# A minibinder against a winged helix-turn-helix regulator

The binder covers a mostly helical surface of a winged helix-turn-helix transcriptional regulator from Gammaproteobacteria. The patch has a hydrophobic middle, with charged side chains around its rim and in an adjoining loop. All structures and outcomes here are computed, and nothing has been measured at the bench.

Target sequence: MKDIVFRNDKPENHSGYLLWQITNMRQKLLNNALKKIELTYPQFIIISGIQWLNTNTELVNQVKLIHFTKMDKSVVSSVLKSLEKRGLVIRQVDPLDTRAKTLQLSAEGLSQMKNALAIVKGIDDVFFDESKFDIQQFNSTIIELIKENSD

Starting binder, 83 residues: MTEEEIAADEEYLQRIAERYPEYGQKVLARLAELPPEERDRRRHLVVKILRFFEKVNGDDDEESREKLMKILAEVILERLDRQ

Predicted structure:
Amino acid sequence: MKDIVFRNDKPENHSGYLLWQITNMRQKLLNNALKKIELTYPQFIIISGIQWLNTNTELVNQVKLIHFTKMDKSVVSSVLKSLEKRGLVIRQVDPLDTRAKTLQLSAEGLSQMKNALAIVKGIDDVFFDESKFDIQQFNSTIIELIKENSD
Amino acid sequence: MTEEEIAADEEYLQRIAERYPEYGQKVLARLAELPPEERDRRRHLVVKILRFFEKVNGDDDEESREKLMKILAEVILERLDRQ
């Protein structure tokens, strides 16, 4: 007799396990594709997050970036240091408040973000094919889950 | 899909294949190998991806566009084979 806890219980019945699986599958595809332009998926998330926030706010700092991306603080810090070293992200002191630091993309960082967006669209439009799946309902459910679990 | 949408997709991909002969033709060839009942749908998907590429990267220099088009075509072809 096998483990009675898991007998007749399918992995498909567990939303958390499904999320884990589909997230890992997508991230692997994105990392493999983004590697061709020398980016990792976390690096893409950070550079796109910086540009998105710069479009919608006057000041982008690391705190706002962490909140926006939902990424771990230490991971964001590590990825930012790497992106700065590569010259893709610029960190500047706010001239009106020398204790504050802002983030923006360099010209090279913006160029790399645009290249990454095209690649990500190539993956995601197939992965989330609206002609095969009800992606609108999927998004609606995910949005509600995010809202319910946001502080 | 309407016949007008299908014709527009075909015309667009023909222009892509002329602008990017090596990689655009590979994408066209793969789409032509798809079952007829799936071809219009998958062609439309590819058109949306490539229109986005042209919107964002179309003004890049020729070498940069060709390099990215090669990568994008490889991504598209790999994903189409998995479906």

Binder helix 3 runs along the target from Lys114 to Lys132, while helix 4 lies against target Lys36, Asn115, Ile119, Ile123 and Val126. Each mutant is made from the running best, initially the starting binder, and compared with it. Changed residues always belong to the binder, and the residues they touch belong to the target.

## Lys48Phe

Lys48, on helix 3, only grazes target Lys121 and Asp125. The predicted call on Lys48Phe is reduced binding, so lysine stays. The mutant cannot be placed reliably on the target. An aromatic ring probably suits this charged rim less well than a flexible, positive side chain.

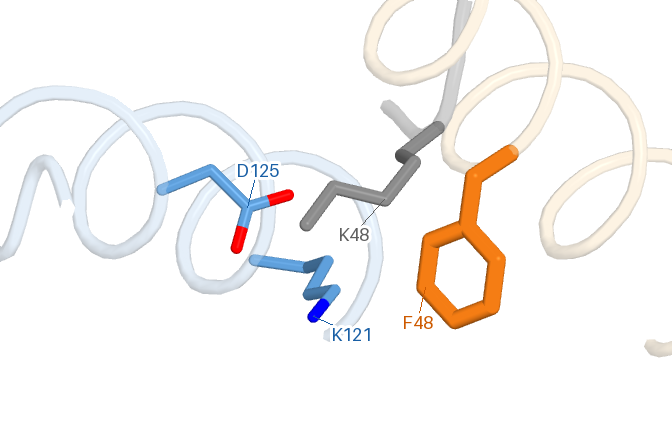
Lys48Phe near target Lys121 and Asp125, with the old side chain gray, the new one orange and target residues blue. The close-ups each come from a single predicted structure, whose polar contacts are dashed; the discussion ignores those that don't recur across predictions.

## Phe52Trp + Asn57Phe + Leu68Gly + Arg79Leu

On helix 3, Phe52 rests against target Leu117, Ala118 and Lys121, and Asn57 hydrogen-bonds to Asn115. On helix 4, Leu68 meets Asn115 and Ile119, and Arg79 meets Ile123 and Val126. Together the changes seem unfavorable to predicted binding, and they are dropped. No dependable complex emerges. Larger rings could crowd the interface and glycine could loosen helix 4, but no single change can be blamed.

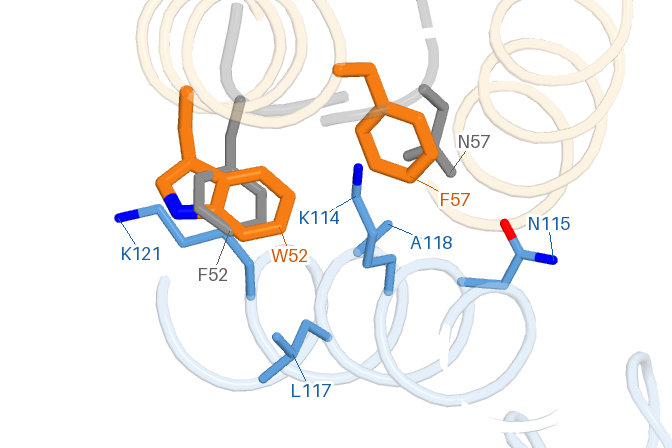
Phe52Trp and Asn57Phe with target Lys114, Asn115, Leu117, Ala118 and Lys121.

## Leu45Asn + Ile49Gln + Asn57Ser + Gln83Leu

Along helix 3, Leu45 touches target Asp129, Ile49 covers Gly122 and Asp125, and Asn57 bonds to Asn115. Terminal Gln83 has no lasting partner. With these changes, predicted affinity holds, and the running best is unchanged.

Asn45 touches Val126 and hydrogen-bonds to Asp129, while Gln49 touches Gly122 and bonds to the Ala118 backbone. Ser57 and Leu83 make no stable contact. Binder Val56 loses Lys114, and helix 4 trades contacts with Ile119 for Ala33 and Ile37. Gains and losses may simply cancel.

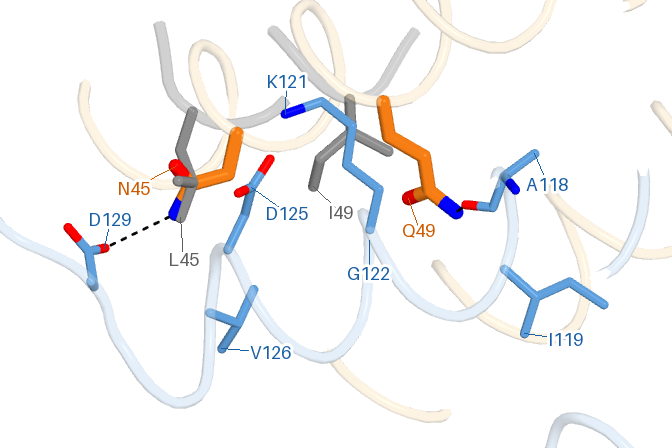
Ile49Gln and Leu45Asn with target Ala118, Gly122, Asp125, Val126 and Asp129.

## Glu74Met

Glu74, on helix 4, forms a salt bridge with target Lys36. Carrying Glu74Met, the binder is impaired in predicted binding, so glutamate is retained. The mutant's position on the target is uncertain. Methionine offers the lysine no countercharge and puts a greasy group at a polar edge, either of which could matter.

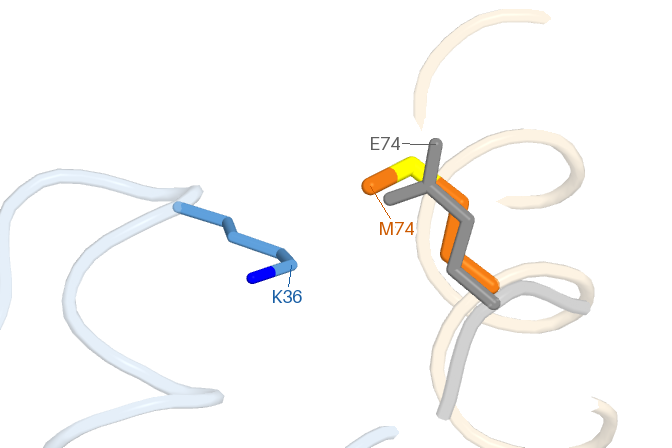
Glu74Met beside target Lys36.

## Arg41Phe + Asn57Pro + Leu72Thr + Glu74Leu

Arg41, on helix 3, forms a salt bridge with target Asp129, bonds to Ser131 and leans on Lys132. Asn57 pairs with Asn115, Glu74 with Lys36, and helix 4's Leu72 brushes Ala118 and Ile119. This mutant is expected to bind worse and is set aside. It finds no well-defined placement. Several polar links go at once and proline may distort helix 3, so the cause cannot be singled out.

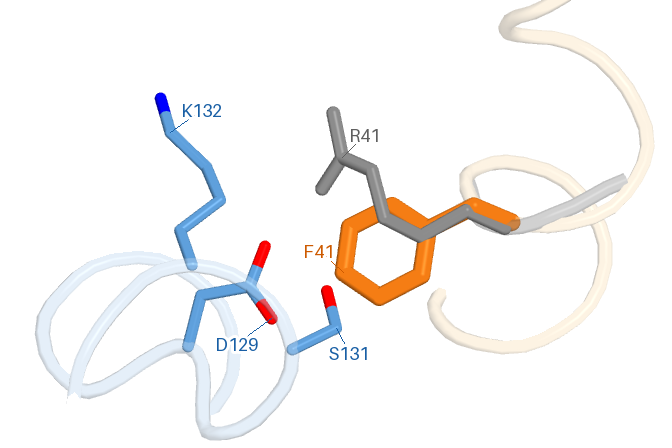
Arg41Phe, laid onto the earlier design's pose, with target Asp129, Ser131 and Lys132.

## Ile49Thr

Ile49 lies over target Gly122 and Asp125. The prediction for Ile49Thr is enhanced binding, and it becomes the running best. Thr49 still covers Gly122. Elsewhere, the backbone of binder Val56 gains a hydrogen bond to Lys114, and Arg41 stops leaning on Ser131. A smaller, partly polar side chain plausibly lets the helix settle over the glycine without pressing a hydrophobic group against Asp125.

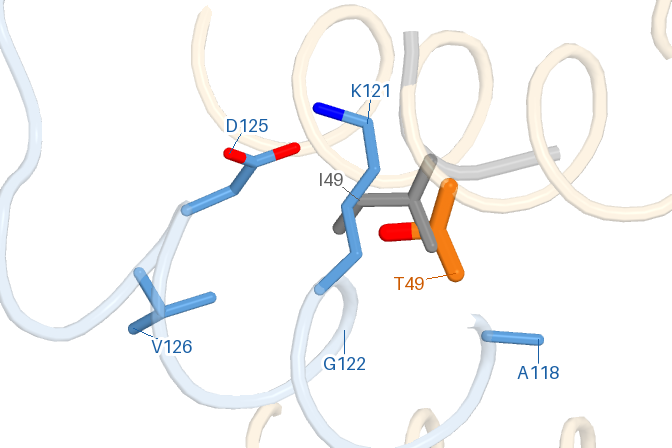
Ile49Thr with target Ala118, Lys121, Gly122, Asp125 and Val126.

## Lys48Glu + Phe52Leu + Leu68Phe + Arg79Lys

Lys48 skims target Lys121 and Asp125, while Phe52 covers Leu117, Ala118 and Lys121. Leu68 sits against Asn115 and Ile119, and Arg79 against Ile123 and Val126. In the model this set appears strongly unfavorable to binding, and it is discarded. No trustworthy arrangement is found. Glutamate near Asp125 and the reshaping of central hydrophobic side chains are both suspects, but they are not tested apart.

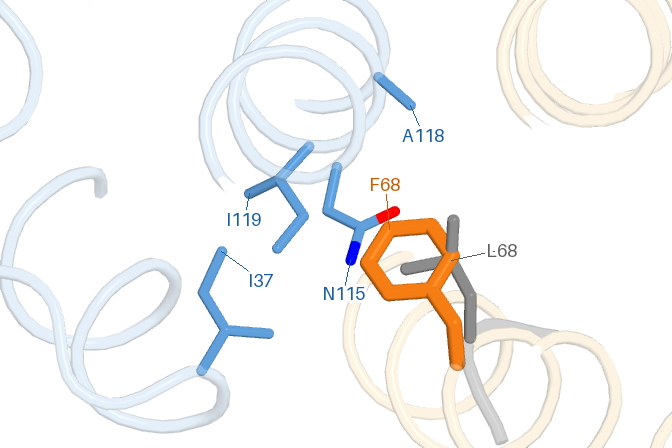
Leu68Phe with target Ile37, Asn115, Ala118 and Ile119.

## Asn57Leu

Asn57 hydrogen-bonds to target Asn115 from the end of helix 3. As a result of Asn57Leu, computed affinity decreases, so asparagine stays. The complex is no longer clearly defined. The earlier mutant containing Ser57 loses the same bond at no net cost, so leucine's hydrophobic bulk at a polar spot may matter more than the missing bond.

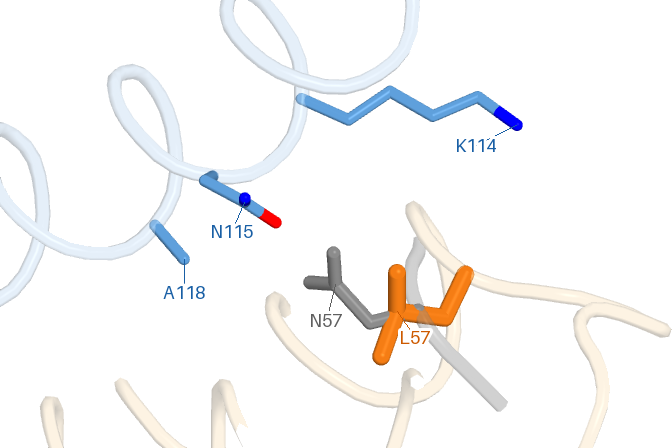
Asn57Leu with target Lys114, Asn115 and Ala118.

## Val75Ile

Val75, on helix 4, touches target Lys36 and Ile123. With Val75Ile, the binder is essentially unchanged in predicted binding, and valine remains. Ile75 also reaches Ala33 and Ile119, but the backbone bond from binder Val56 to Lys114 disappears. The extra hydrophobic contact may be offset by that loss.

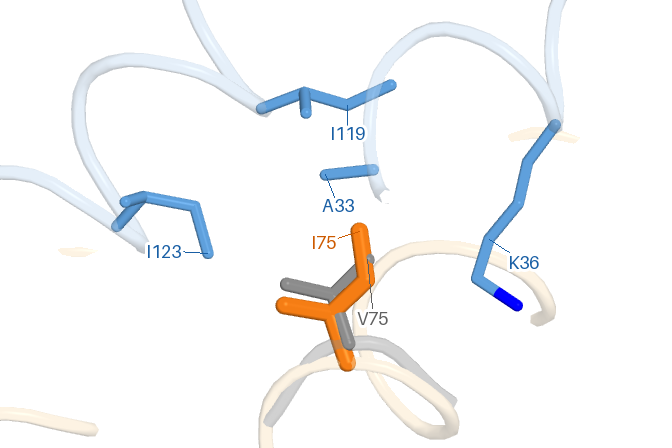
Val75Ile with target Ala33, Lys36, Ile119 and Ile123.

## Val75Leu

The same valine, against target Lys36 and Ile123, now becomes leucine. This mutant is expected to bind about the same and is not adopted. Leu75 meets Ala33, Lys36 and Ile119 but leaves Ile123. Binder Arg41 regains Ser131, while Val56 loses its bond to Lys114, Glu74 its salt bridge and Arg79 its contact with Ile123. Leucine seems to redistribute contacts without improving the fit.

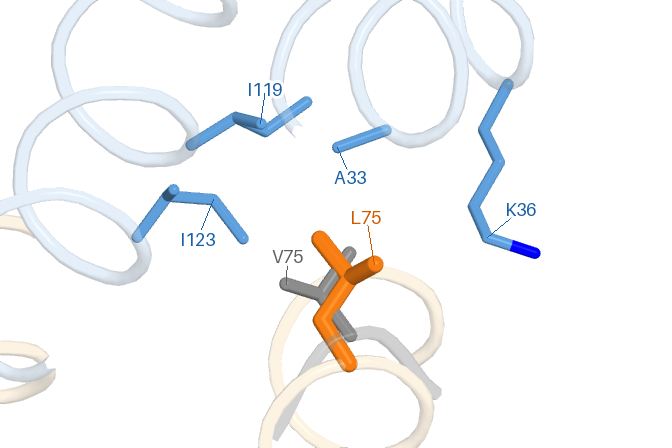
Val75Leu with target Ala33, Lys36, Ile119 and Ile123.

## Arg79Ala

Arg79 lies across target Ile123 and Val126. The predicted call on Arg79Ala is no real effect on binding, and arginine stays. Ala79 only just reaches Val126. The long, charged side chain apparently contributes little on this hydrophobic patch.

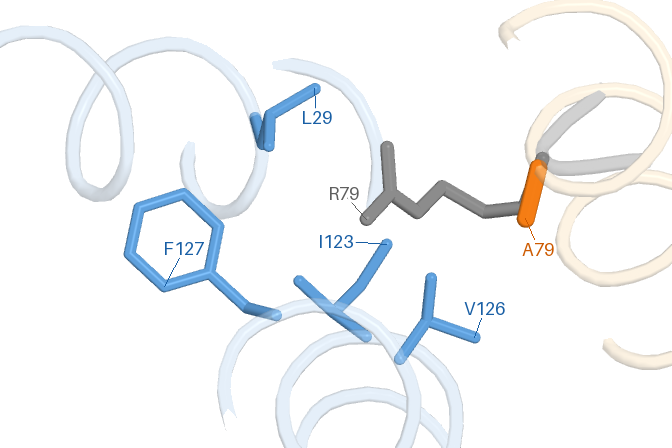
Arg79Ala with target Leu29, Ile123, Val126 and Phe127.

## Asn57Asp

Asn57 has target Asn115 as its hydrogen-bond partner. Placed in the running best, Asn57Asp seems highly unfavorable to predicted binding and is rejected. The binder has no convincing position on the target. Aspartate keeps the shape but swaps a hydrogen-bond donor for a negative charge, which may be costly to shield from water. With target Lys114 nearby, the contacts alone do not explain so large a drop.

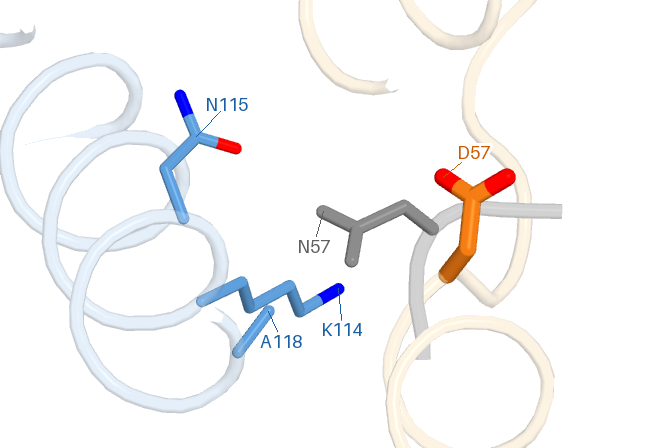
Asn57Asp with target Lys114, Asn115 and Ala118.

## Leu72Lys

Leu72 now rests against target Ala118 and Ile119. With Leu72Lys, modelled affinity falls sharply, so leucine is kept. The mutant does not settle into a reliable complex. Lysine probably brings an unpaired charge into the hydrophobic middle of the interface.

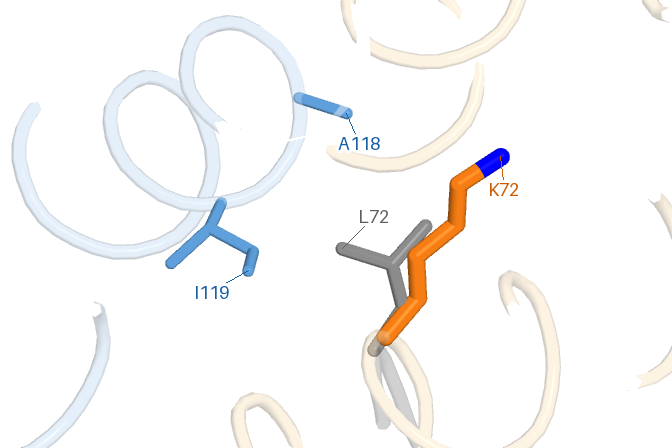
Leu72Lys, laid onto the earlier design's pose, with target Ala118 and Ile119.

## Tyr12Phe + Pro36Glu + Leu45Val + Asp61Pro

Leu45 touches target Asp125, Val126 and Asp129. Tyr12, on helix 1, and the loop residues Pro36 and Asp61 make no steady contact. Carrying all four changes, the binder is improved in predicted binding and becomes the running best.

Val45 keeps Asp125 and Val126 but leaves Asp129, and the other new residues stay off the target. Binder Lys48 now touches Asp125, the Thr49 backbone bonds to it, and Arg41 returns to Ser131, while Leu72 loses Ala118 and Ile119. Valine may seat helix 3 more closely, or the other changes may steady the fold. The credit belongs to the set.

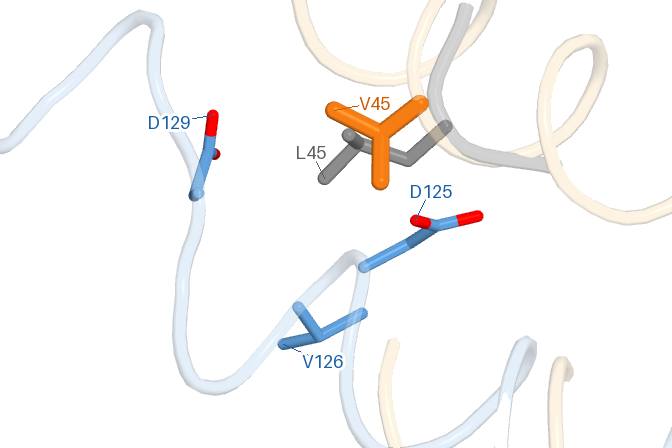
Leu45Val with target Asp125, Val126 and Asp129.

## Arg79Tyr

Arg79 at this stage touches only target Val126. The Arg79Tyr mutant is expected to bind better and takes over as the running best. Tyr79 lies against Val126 and Asp129 and hydrogen-bonds to Asp129 and Ser131. A ring tipped with a hydroxyl seems well suited to the place where the hydrophobic patch meets the polar loop.

Nearby, binder Lys48 gains a salt bridge with Glu130, and Arg82 bonds to the Val126 backbone. Arg41 exchanges its Asp129 salt bridge for a bond to the Ser131 backbone and moves away from the like-charged Lys132.

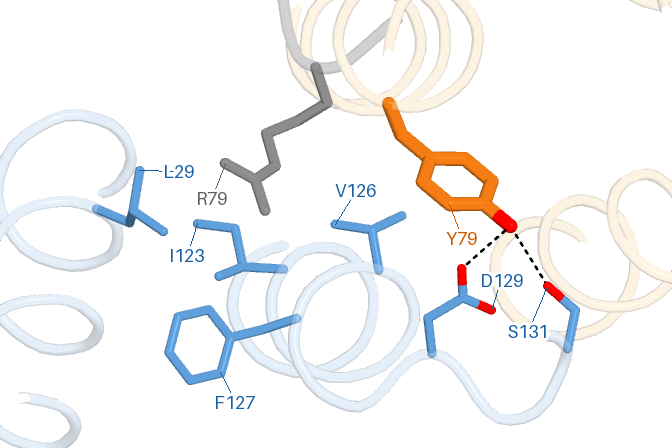
Arg79Tyr with target Leu29, Ile123, Val126, Phe127, Asp129 and Ser131.

## Val75Ile in the Tyr79 background

Val75 now contacts only target Ile123. Here the prediction for Val75Ile is enhanced binding, and the change is carried forward. Ile75 spans Ile123 and Val126, and binder Lys48 picks up contact with Asp125. The same change is neutral in the earlier background, so the intervening changes have probably positioned helix 4 where an extra methyl group is useful.

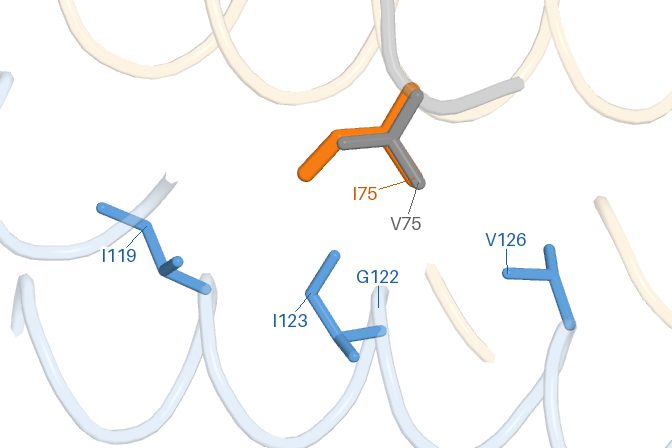
Val75Ile with target Ile119, Gly122, Ile123 and Val126.

## Lys67Ala

Lys67, on helix 4, has only glancing contact with target Lys36. Lys67Ala appears inconsequential for predicted binding and is not kept. Ala67 has no regular partner, and binder Arg82 loses its bond to the Val126 backbone. The lysines may meet too loosely for their repulsion to matter.

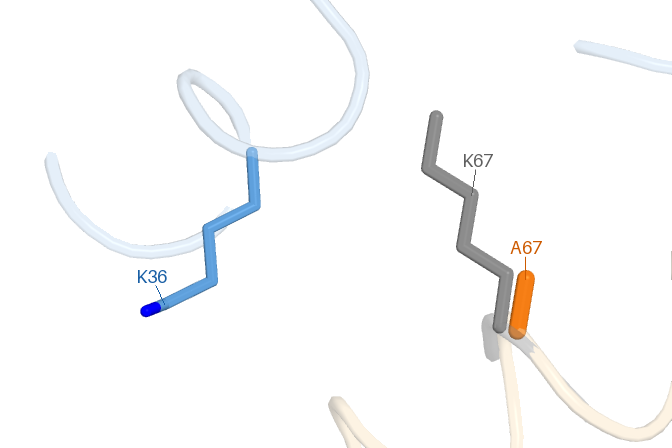
Lys67Ala near target Lys36.

## Leu72Ala

In the running best, Leu72 again touches target Ala118. As a result of Leu72Ala, computed affinity drops steeply, and leucine stays. Ala72 falls short of the target, and binder Leu68 also loses Ala118. Taken with Leu72Lys, this suggests a need for hydrophobic bulk. Because its own target contacts come and go, Leu72 may act partly by supporting neighboring binder side chains.

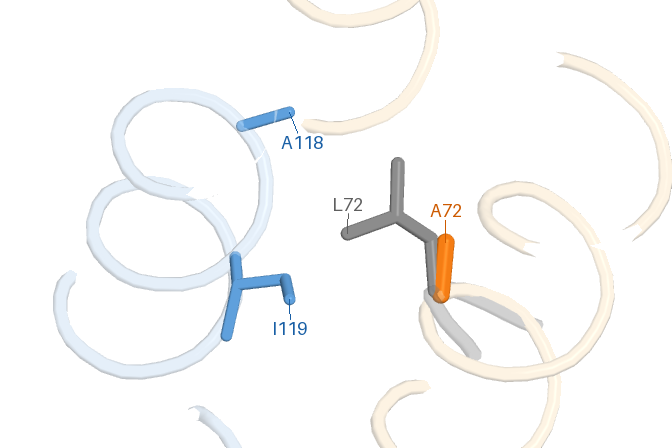
Leu72Ala with target Ala118 and Ile119.

## Arg41Ile

Arg41 touches target Ser131 and hydrogen-bonds to the backbone of Glu130 and Ser131. Carrying Arg41Ile, the binder is about level in predicted binding, so the running best stands. Ile41 keeps the Ser131 contact without the hydrogen bonds, which probably add little at an edge where water competes for them.

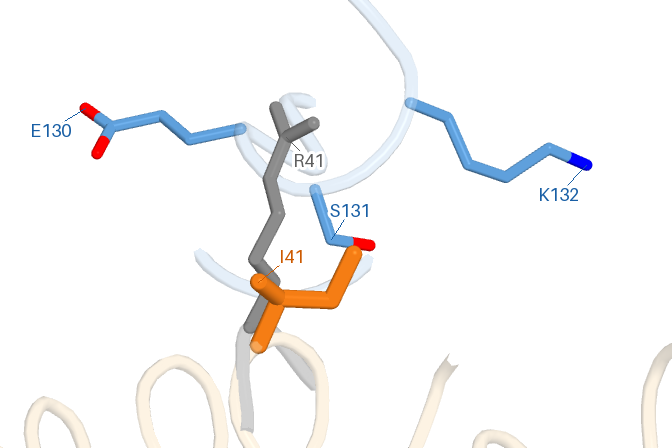
Arg41Ile with target Glu130, Ser131 and Lys132.

## The resulting design

The best design overall carries Tyr12Phe + Pro36Glu + Leu45Val + Ile49Thr + Asp61Pro + Val75Ile + Arg79Tyr. It is predicted to bind far better than the starting binder, and its interface is modelled with confidence.

Final sequence: MTEEEIAADEEFLQRIAERYPEYGQKVLARLAELPEEERDRRRHVVVKTLRFFEKVNGDDPEESREKLMKILAEIILEYLDRQ

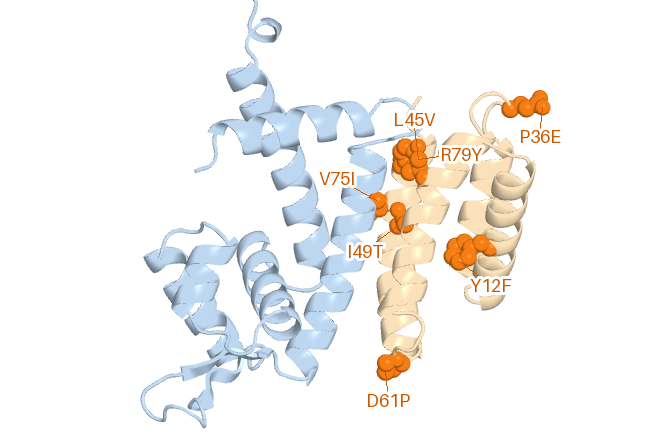
The whole final complex, with the target pale blue, the binder pale orange and side chains that differ from the start as orange spheres.

## What this target wants from a binder

The predictions favor a hydrophobic center, with binder Phe52, Leu68, Ile71 and Leu72 covering target Leu117, Ala118 and Ile119, and Ile75 covering Ile123 and Val126. Position 72 needs nonpolar bulk, while isoleucine at 75 helps only in the later background. Phe52 and Leu68 are changed only in combinations, and Ile71 not at all, so their roles rest mainly on contacts.

Toward the target's loop, the predictions favor a small, polar Thr49 over Gly122, hydrogen-bonded to Asp125 in the final complex, and Tyr79 reaching from Val126 to Asp129 and Ser131. Around the rim they favor matched polar partners: binder Lys48 with Glu130, Asn57 with Asn115 and Glu74 with Lys36. Binder Asp60 also pairs with Lys114, though it is untested. Positions 41 and 67 look more forgiving.

The changes to avoid, by these predictions, are lysine or alanine at 72, aspartate or leucine at 57, phenylalanine at 48 and methionine at 74.